Designing a nanobody against a DUF1659 protein

The target is a DUF1659 domain-containing protein from Eubacteriaceae, and the sequence used may be a single domain of it.

Target sequence: MAVTKKLTGQTLRMRNIKDLDDGGTKTVNRDVSKILTAATPEQIFNLANVYDGLTEIAMESAYIVTTEQLVSA

Starting nanobody (VHH) sequence: QVQLVESGGGLVQPGGSLRLSCVASGFTSSSDRIIVMGWFRQAPGKEREGLSLIQWEGPPDTSYSDSVKGRFTISRDNAKNTVYLQMNSLKPEDTAVYYCVAVVDSSSGLNPYWGQGTQVTVSS

This is the structural model for those sequences.
Amino acid sequence: MAVTKKLTGQTLRMRNIKDLDDGGTKTVNRDVSKILTAATPEQIFNLANVYDGLTEIAMESAYIVTTEQLVSA
Amino acid sequence: QVQLVESGGGLVQPGGSLRLSCVASGFTSSSDRIIVMGWFRQAPGKEREGLSLIQWEGPPDTSYSDSVKGRFTISRDNAKNTVYLQMNSLKPEDTAVYYCVAVVDSSSGLNPYWGQGTQVTVSS
């Protein structure tokens, strides 16, 4: 019996680096969940760019976290 | 076409308060959904800076820039497709055009939309 997978959701995960008052740094992650599967990586990155405008810290990296349902045929 | 209309700007003295509103309309399908709404501003001669975002559905998740955290509060009324920005303890450096943004997930993908802006002036 074949097992397949079905994309059911996407989450944008943003990693930002924040400078601390003592001269150190801190990684700050921010997630936006429940993005429809029709959204492309480029379109999801546009969402990340909207969030990047909120901080004085440039966005270090952005990730798509996917949720997939296992389906038995 | 999705349109965003800001209101509530004006002239206010230092230390004063204003409440901005932004209404999203013009959705073409019942499957269109707002993912996030929020506020940016642009002062003369400066780049546009983000102020606050609020996740539109599910658990309320808010984000603020350090420059306004503690003074500005974002909120939403989902039934009216309206986002608000309560601005307290206003300073002359808050003078800018304030823009609303919404990111909308639809059959054409995930796209940002911007309002035309409302002027806020903080001056004696």

The site on the target spans a strand (Arg30 to Val32), a loop (Ser33 to Ala39) and a helix (Gln43 to Leu54), with the residues just beyond it. Numbering runs sequentially along each chain, without an antibody scheme. All structures and binding effects here are computed, and none has been tested at the bench. Each candidate edits the reference, meaning the best binder so far.

The binder's Leu110, in CDR3, lies against target Gln43, Ile44 and Leu47, and its backbone hydrogen-bonds to Gln43. Does leucine 110 to alanine give a tighter or a looser binder?

Prediction: Looser, so the starting design stays. The candidate cannot be placed on the target with confidence, leaving its contacts unknown. Alanine is probably too short to cover this hydrophobic patch.

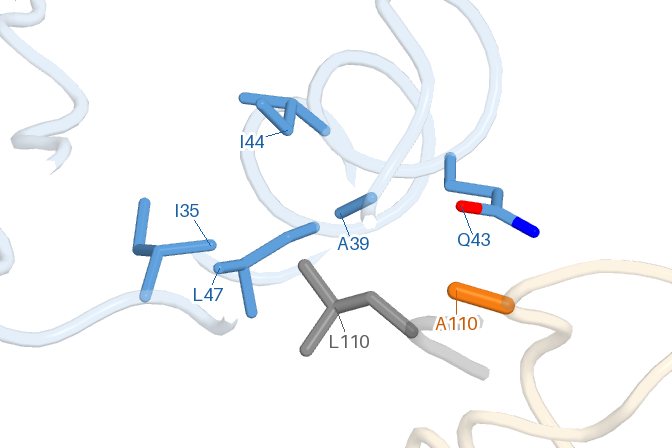
Leucine 110 to alanine near target Gln43, Ile44 and Leu47, with the old side chain gray, the new one orange and target residues blue. Here and below, any dashes link polar atoms that lie close in one sampled model; the text follows the consensus of the predictions, so the two can differ.

Val101 in CDR3 makes no steady contact with the target. With valine 101 to leucine, does the binder become less sticky?

Prediction: No, it becomes stickier, and this candidate is the new reference. Leu101 just grazes target Val50. Binder Gln55 gains contact with target Val32, while binder Gly50 loses its backbone hydrogen bond to target Gly53. With so little direct contact, the longer side chain may help by adjusting how the binder sits.

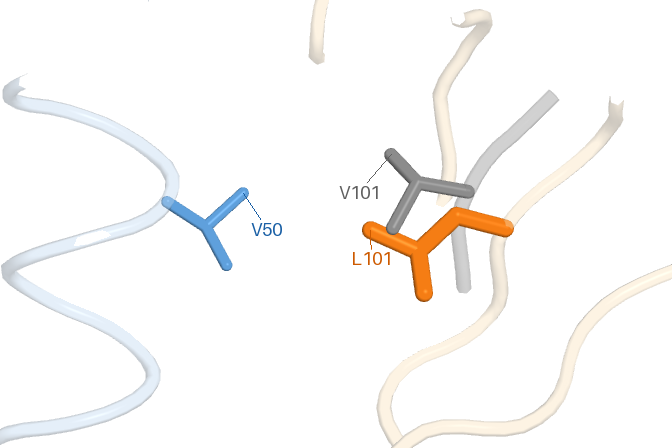
Valine 101 to leucine, with target Val50.

Asp105 in CDR3 rests on target Ile35 and Leu36 and hydrogen-bonds to the Leu36 backbone. Is aspartate 105 to leucine favourable or unfavourable for binding?

Prediction: Strongly unfavourable. Leucine keeps only the packing against Leu36. Binder Gln55 also leaves target Val32, and binder Asp61 loses its salt bridge to target Arg30. Leucine's branched shape may fit poorly here and disturb the wider interface.

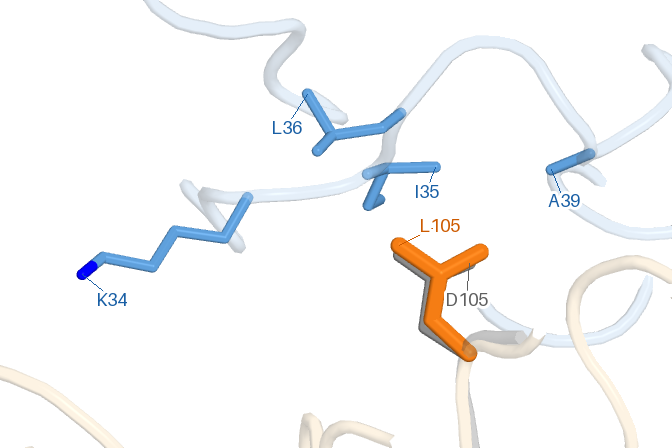
Aspartate 105 to leucine, beside target Ile35 and Leu36.

Val36 in CDR1 touches target Tyr51. Would valine 36 to leucine be worth keeping for binding?

Prediction: Not especially; binding barely changes, and valine stays. Leucine reaches target Leu47 as well as Tyr51, but the added contact brings no evident benefit.

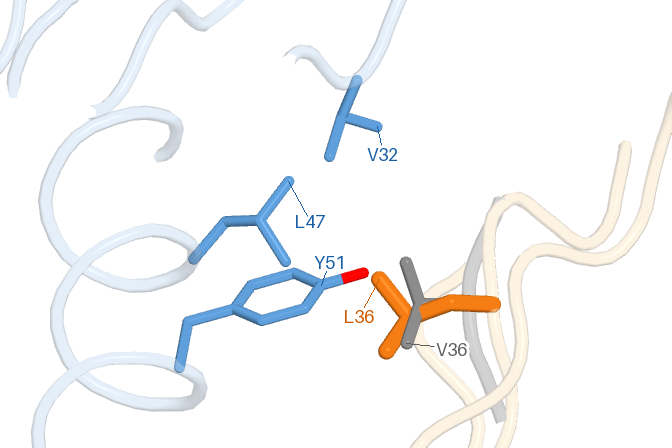
Valine 36 to leucine, with target Val32, Leu47 and Tyr51.

Gly109 in CDR3 brushes target Ala38, Ala39 and Gln43. Is glycine 109 to glutamate worth making?

Prediction: Probably not; binding is expected to fall sharply. Glutamate only skims Gln43, although binder Leu110 gains contact with target Ala39. The binder's loop may need glycine's small size or backbone flexibility.

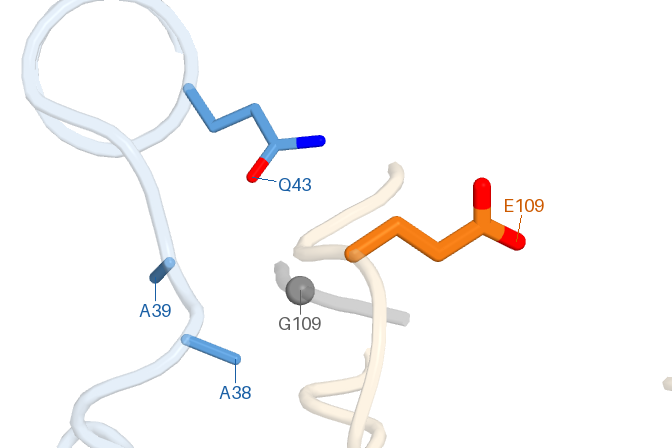
Glycine 109 to glutamate, near target Ala38, Ala39 and Gln43.

Asp61 in CDR2 forms a salt bridge with target Arg30. Does aspartate 61 to tyrosine tighten or loosen binding?

Prediction: Neither; modelled affinity is close to the reference, which stays. Tyrosine finds no steady partner, and binder Gln55 loses its contacts with target Asp31 and Val32. Gains elsewhere may compensate: binder Arg33 hydrogen-bonds to the backbone of target Ser33, and binder Leu101 settles against target Val50.

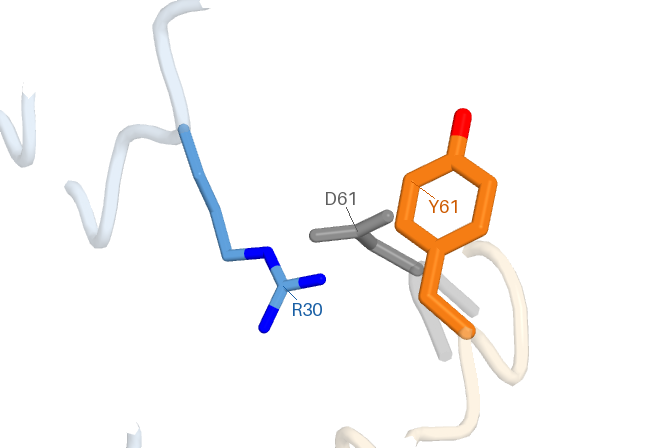
Aspartate 61 to tyrosine, with target Arg30.

Ser106 in CDR3 has only glancing contact with target Leu36 and Ala38. Does serine 106 to arginine make the binder less sticky?

Prediction: No, about equally sticky, and serine stays. Arginine makes the same faint contacts, which suggests that its charge finds no partner at this edge of the site.

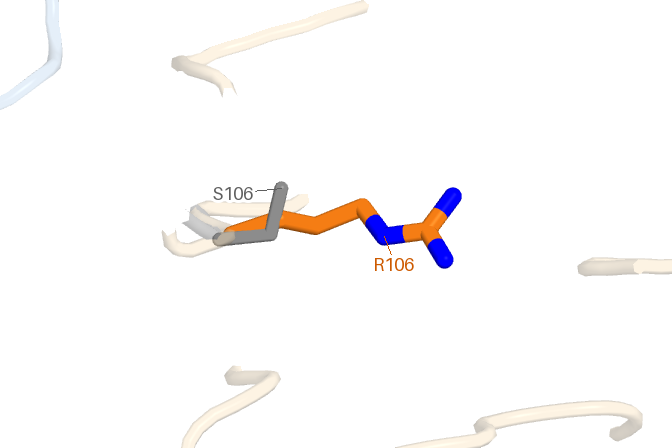
Serine 106 to arginine, with no target residue near enough to be drawn.

Binder Asp61 still pairs with target Arg30 in the reference. Is aspartate 61 to glutamate favourable or unfavourable?

Prediction: Neither; it looks neutral and is not adopted. Glutamate keeps the salt bridge, and binder Leu101 makes fuller contact with target Val50. The flexible arginine can probably accommodate either length of acidic side chain.

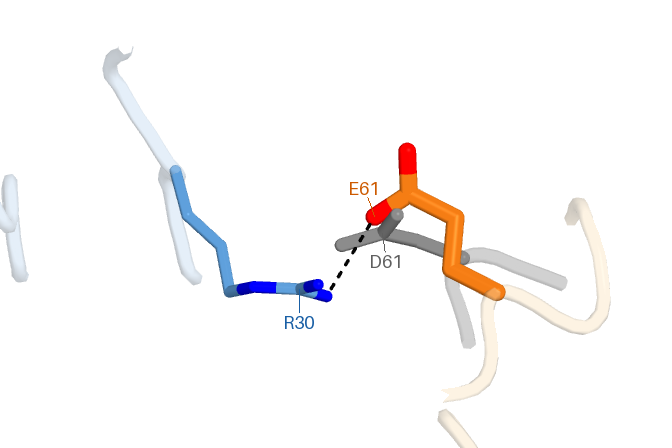
Aspartate 61 to glutamate, with target Arg30.

Leu53 in CDR2 sits against target Val50, Tyr51 and Leu54. If leucine 53 to valine were adopted, would it earn its place?

Prediction: Not especially; binding hardly moves, so leucine stays. Valine keeps Tyr51 and Leu54 but loses Val50. Binder Leu101 now meets Val50, binder Ser63 meets Leu54, and binder Asp66 is no longer near the like charge of target Glu56. These shifts may offset the shorter side chain.

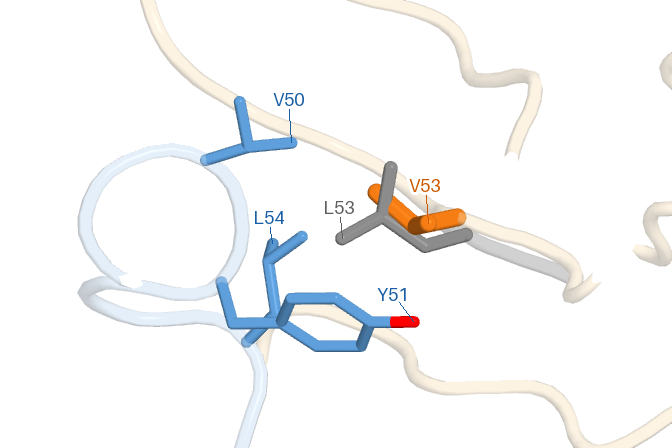
Leucine 53 to valine, with target Val50, Tyr51 and Leu54.

Gln55 in CDR2 hydrogen-bonds to the backbone of target Asp31 and leans on Val32. How about glutamine 55 to tryptophan: is it worthwhile?

Prediction: Not for binding; little change is expected, and glutamine stays. Tryptophan trades the hydrogen bond for packing across target Met14, Arg30, Val32 and Tyr51. Binder Arg33 and Ser63 gain hydrogen bonds to the target backbone, and binder Ile35 reaches Val32. However, binder Val36, Phe40 and Ser63 lose their respective links to target Tyr51, Val50 and Arg30. Gains and losses plausibly cancel.

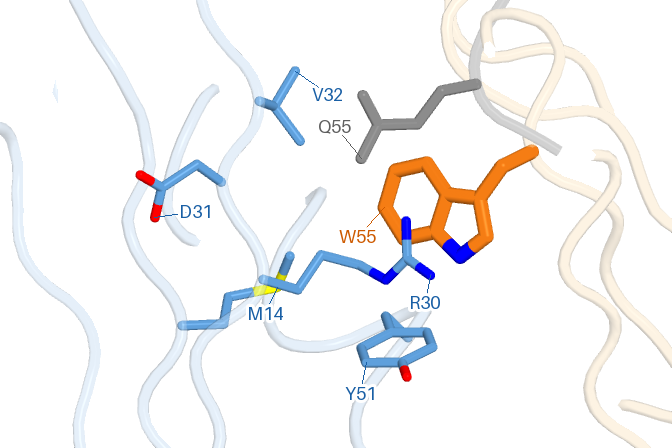
Glutamine 55 to tryptophan, among target Met14, Arg30, Asp31, Val32 and Tyr51.

Binder Leu110 covers target Gln43, Ile44 and Leu47. Relative to the reference, does leucine 110 to phenylalanine give a tighter or a looser binder?

Prediction: Much looser. The ring keeps those contacts and adds target Ile35 and Ala39, and the backbone hydrogen bond to Gln43 survives, while binder Asp105 loses Ile35. The contacts do not explain so large a drop. Taken with the alanine result, it suggests a space suited to leucine's size and shape.

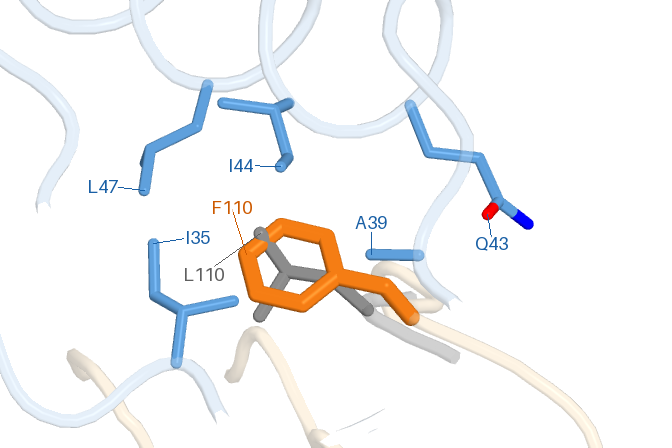
Leucine 110 to phenylalanine, among target Ile35, Ala39, Gln43, Ile44 and Leu47.

Val103 in CDR3 contacts target Leu47. With valine 103 to phenylalanine, does the binder lose stickiness?

Prediction: No, it becomes stickier, and the edit joins Leu101 in the reference. Phe103 spans target Asn46, Leu47 and Val50, although binder Val36 loses target Tyr51. The ring probably helps by burying more of the helix face than valine can reach.

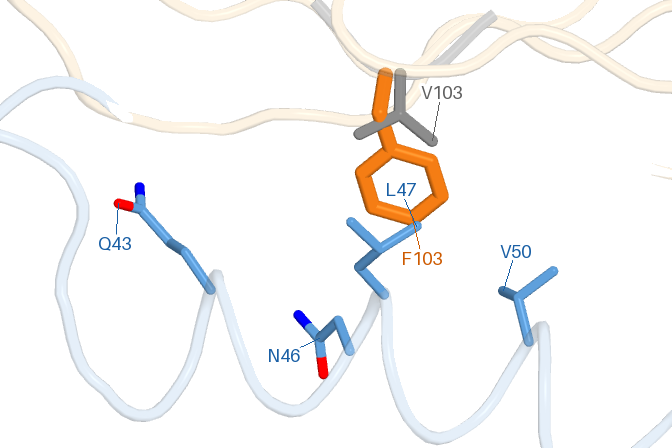
Valine 103 to phenylalanine, with target Asn46, Leu47 and Val50.

In this reference, binder Asp105 touches target Leu36 and hydrogen-bonds to its backbone. Is aspartate 105 to methionine favourable or unfavourable for binding?

Prediction: Neither; it looks neutral, and aspartate stays. Methionine loses the hydrogen bond but lies along target Ile35, Leu36, Ala38 and Ala39, while binder Glu57 gains packing and a salt bridge with target Lys34. Its flexible, unbranched chain may allow compensation that leucine does not.

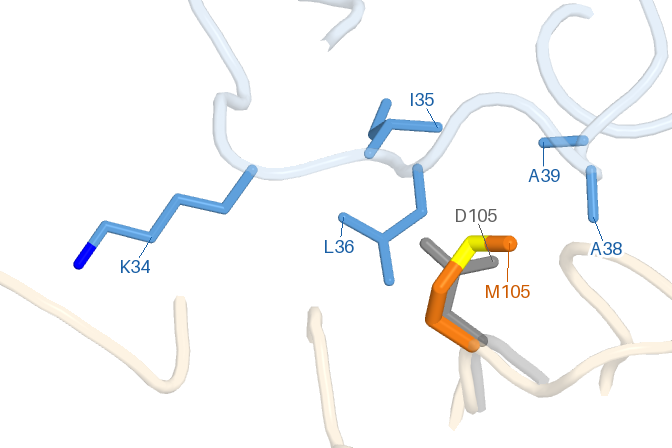
Aspartate 105 to methionine, with target Lys34, Ile35, Leu36, Ala38 and Ala39.

Binder Gly109 remains in light contact with target Ala38, Ala39 and Gln43. Would glycine 109 to serine be an edit to keep?

Prediction: No, binding declines. Serine grazes Ala38 and Gln43. Binder Val36 regains target Tyr51, but binder Ser108 loses its backbone hydrogen bond to Gln43, and binder Leu110 leaves target Leu47. Even a small side chain seems to unsettle the neighbouring residues.

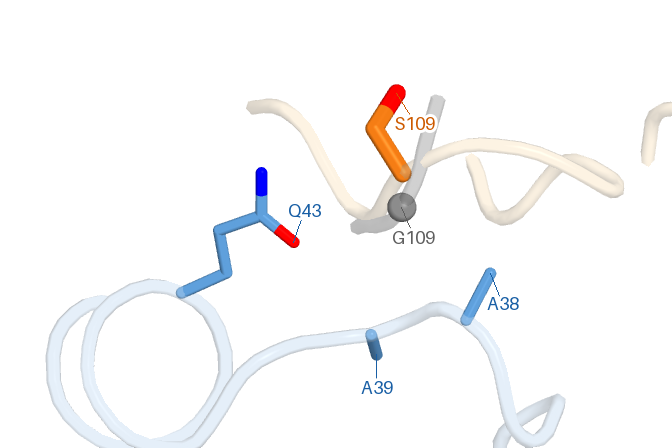
Glycine 109 to serine, near target Ala38, Ala39 and Gln43.

Ser31 in CDR1 only just reaches target Leu36. Is serine 31 to arginine worth a try?

Prediction: Not for binding; no real change is expected, and serine stays. Arginine has the same marginal contact, probably because this position lies at the rim of the interface.

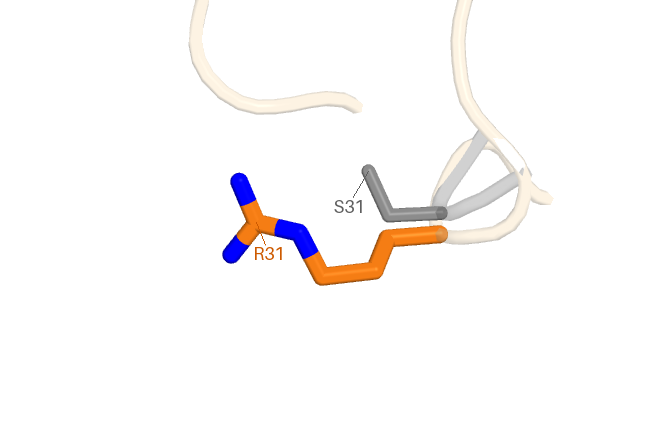
Serine 31 to arginine, with no target residue close enough to show.

Binder Gly109 skims target Ala38, Ala39 and Gln43. Does glycine 109 to tyrosine make binding tighter or looser?

Prediction: Looser. Tyrosine rests against Gln43, and binder Val36 regains target Tyr51. As with serine, binder Ser108 loses its hydrogen bond to Gln43 and binder Leu110 loses target Leu47; binder Ser65 also parts from target Leu54. Charged, small and aromatic replacements all fare worse, suggesting that the loop's shape depends on glycine.

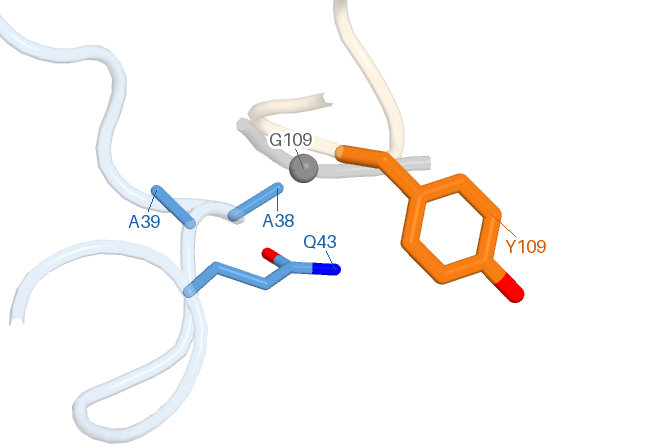
Glycine 109 to tyrosine, near target Ala38, Ala39 and Gln43.

Binder Leu101 lightly touches target Val50. With leucine 101 to lysine, does the binder become less sticky?

Prediction: No, about equally sticky, and leucine stays. Lysine touches Val50 just as lightly. Since both residues are longer than the original valine, reach may matter more here than hydrophobicity.

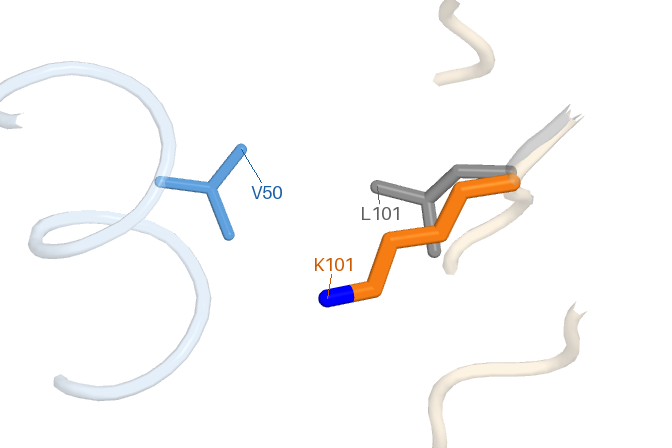
Leucine 101 to lysine, with target Val50.

The best design overall carries valine 101 to leucine and valine 103 to phenylalanine. It is predicted to bind far better than the start, and its interface is modelled with confidence.

Final sequence: QVQLVESGGGLVQPGGSLRLSCVASGFTSSSDRIIVMGWFRQAPGKEREGLSLIQWEGPPDTSYSDSVKGRFTISRDNAKNTVYLQMNSLKPEDTAVYYCLAFVDSSSGLNPYWGQGTQVTVSS

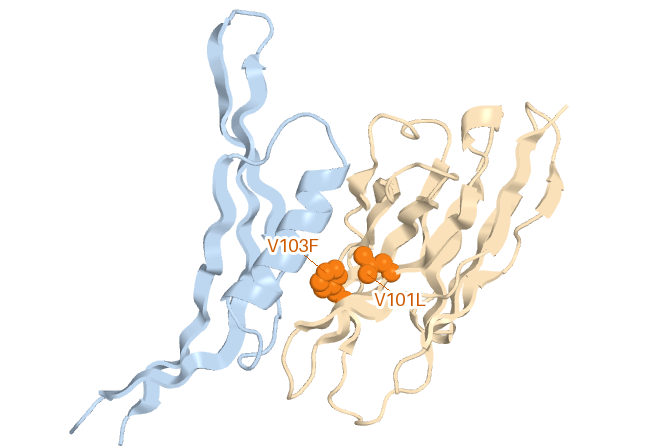
The final complex, with the target pale blue, the binder pale orange and the side chains that differ from the start as orange spheres.

What does this target want from a binder? The predictions favour hydrophobic cover for its helix, especially Leu47, Val50, Tyr51 and Leu54. On the binder, that means an aromatic ring at 103 and leucine at 110, supported by Val36, Phe40 and leucine or valine at 53. Position 101 does better with a side chain longer than valine, and glycine at 109 appears to help its neighbours meet target Gln43 and Leu47.

Along the target's strand and loop, binder Arg33, Gln55 and Asp105 hydrogen-bond to the backbone, and binder Asp61 pairs with target Arg30. Positions 55, 61 and 105 accept some alternatives, though without a predicted gain, and arginine at 31 or 106 adds nothing evident. The predictions argue against replacing Gly109, putting alanine or phenylalanine at 110, or putting leucine at 105.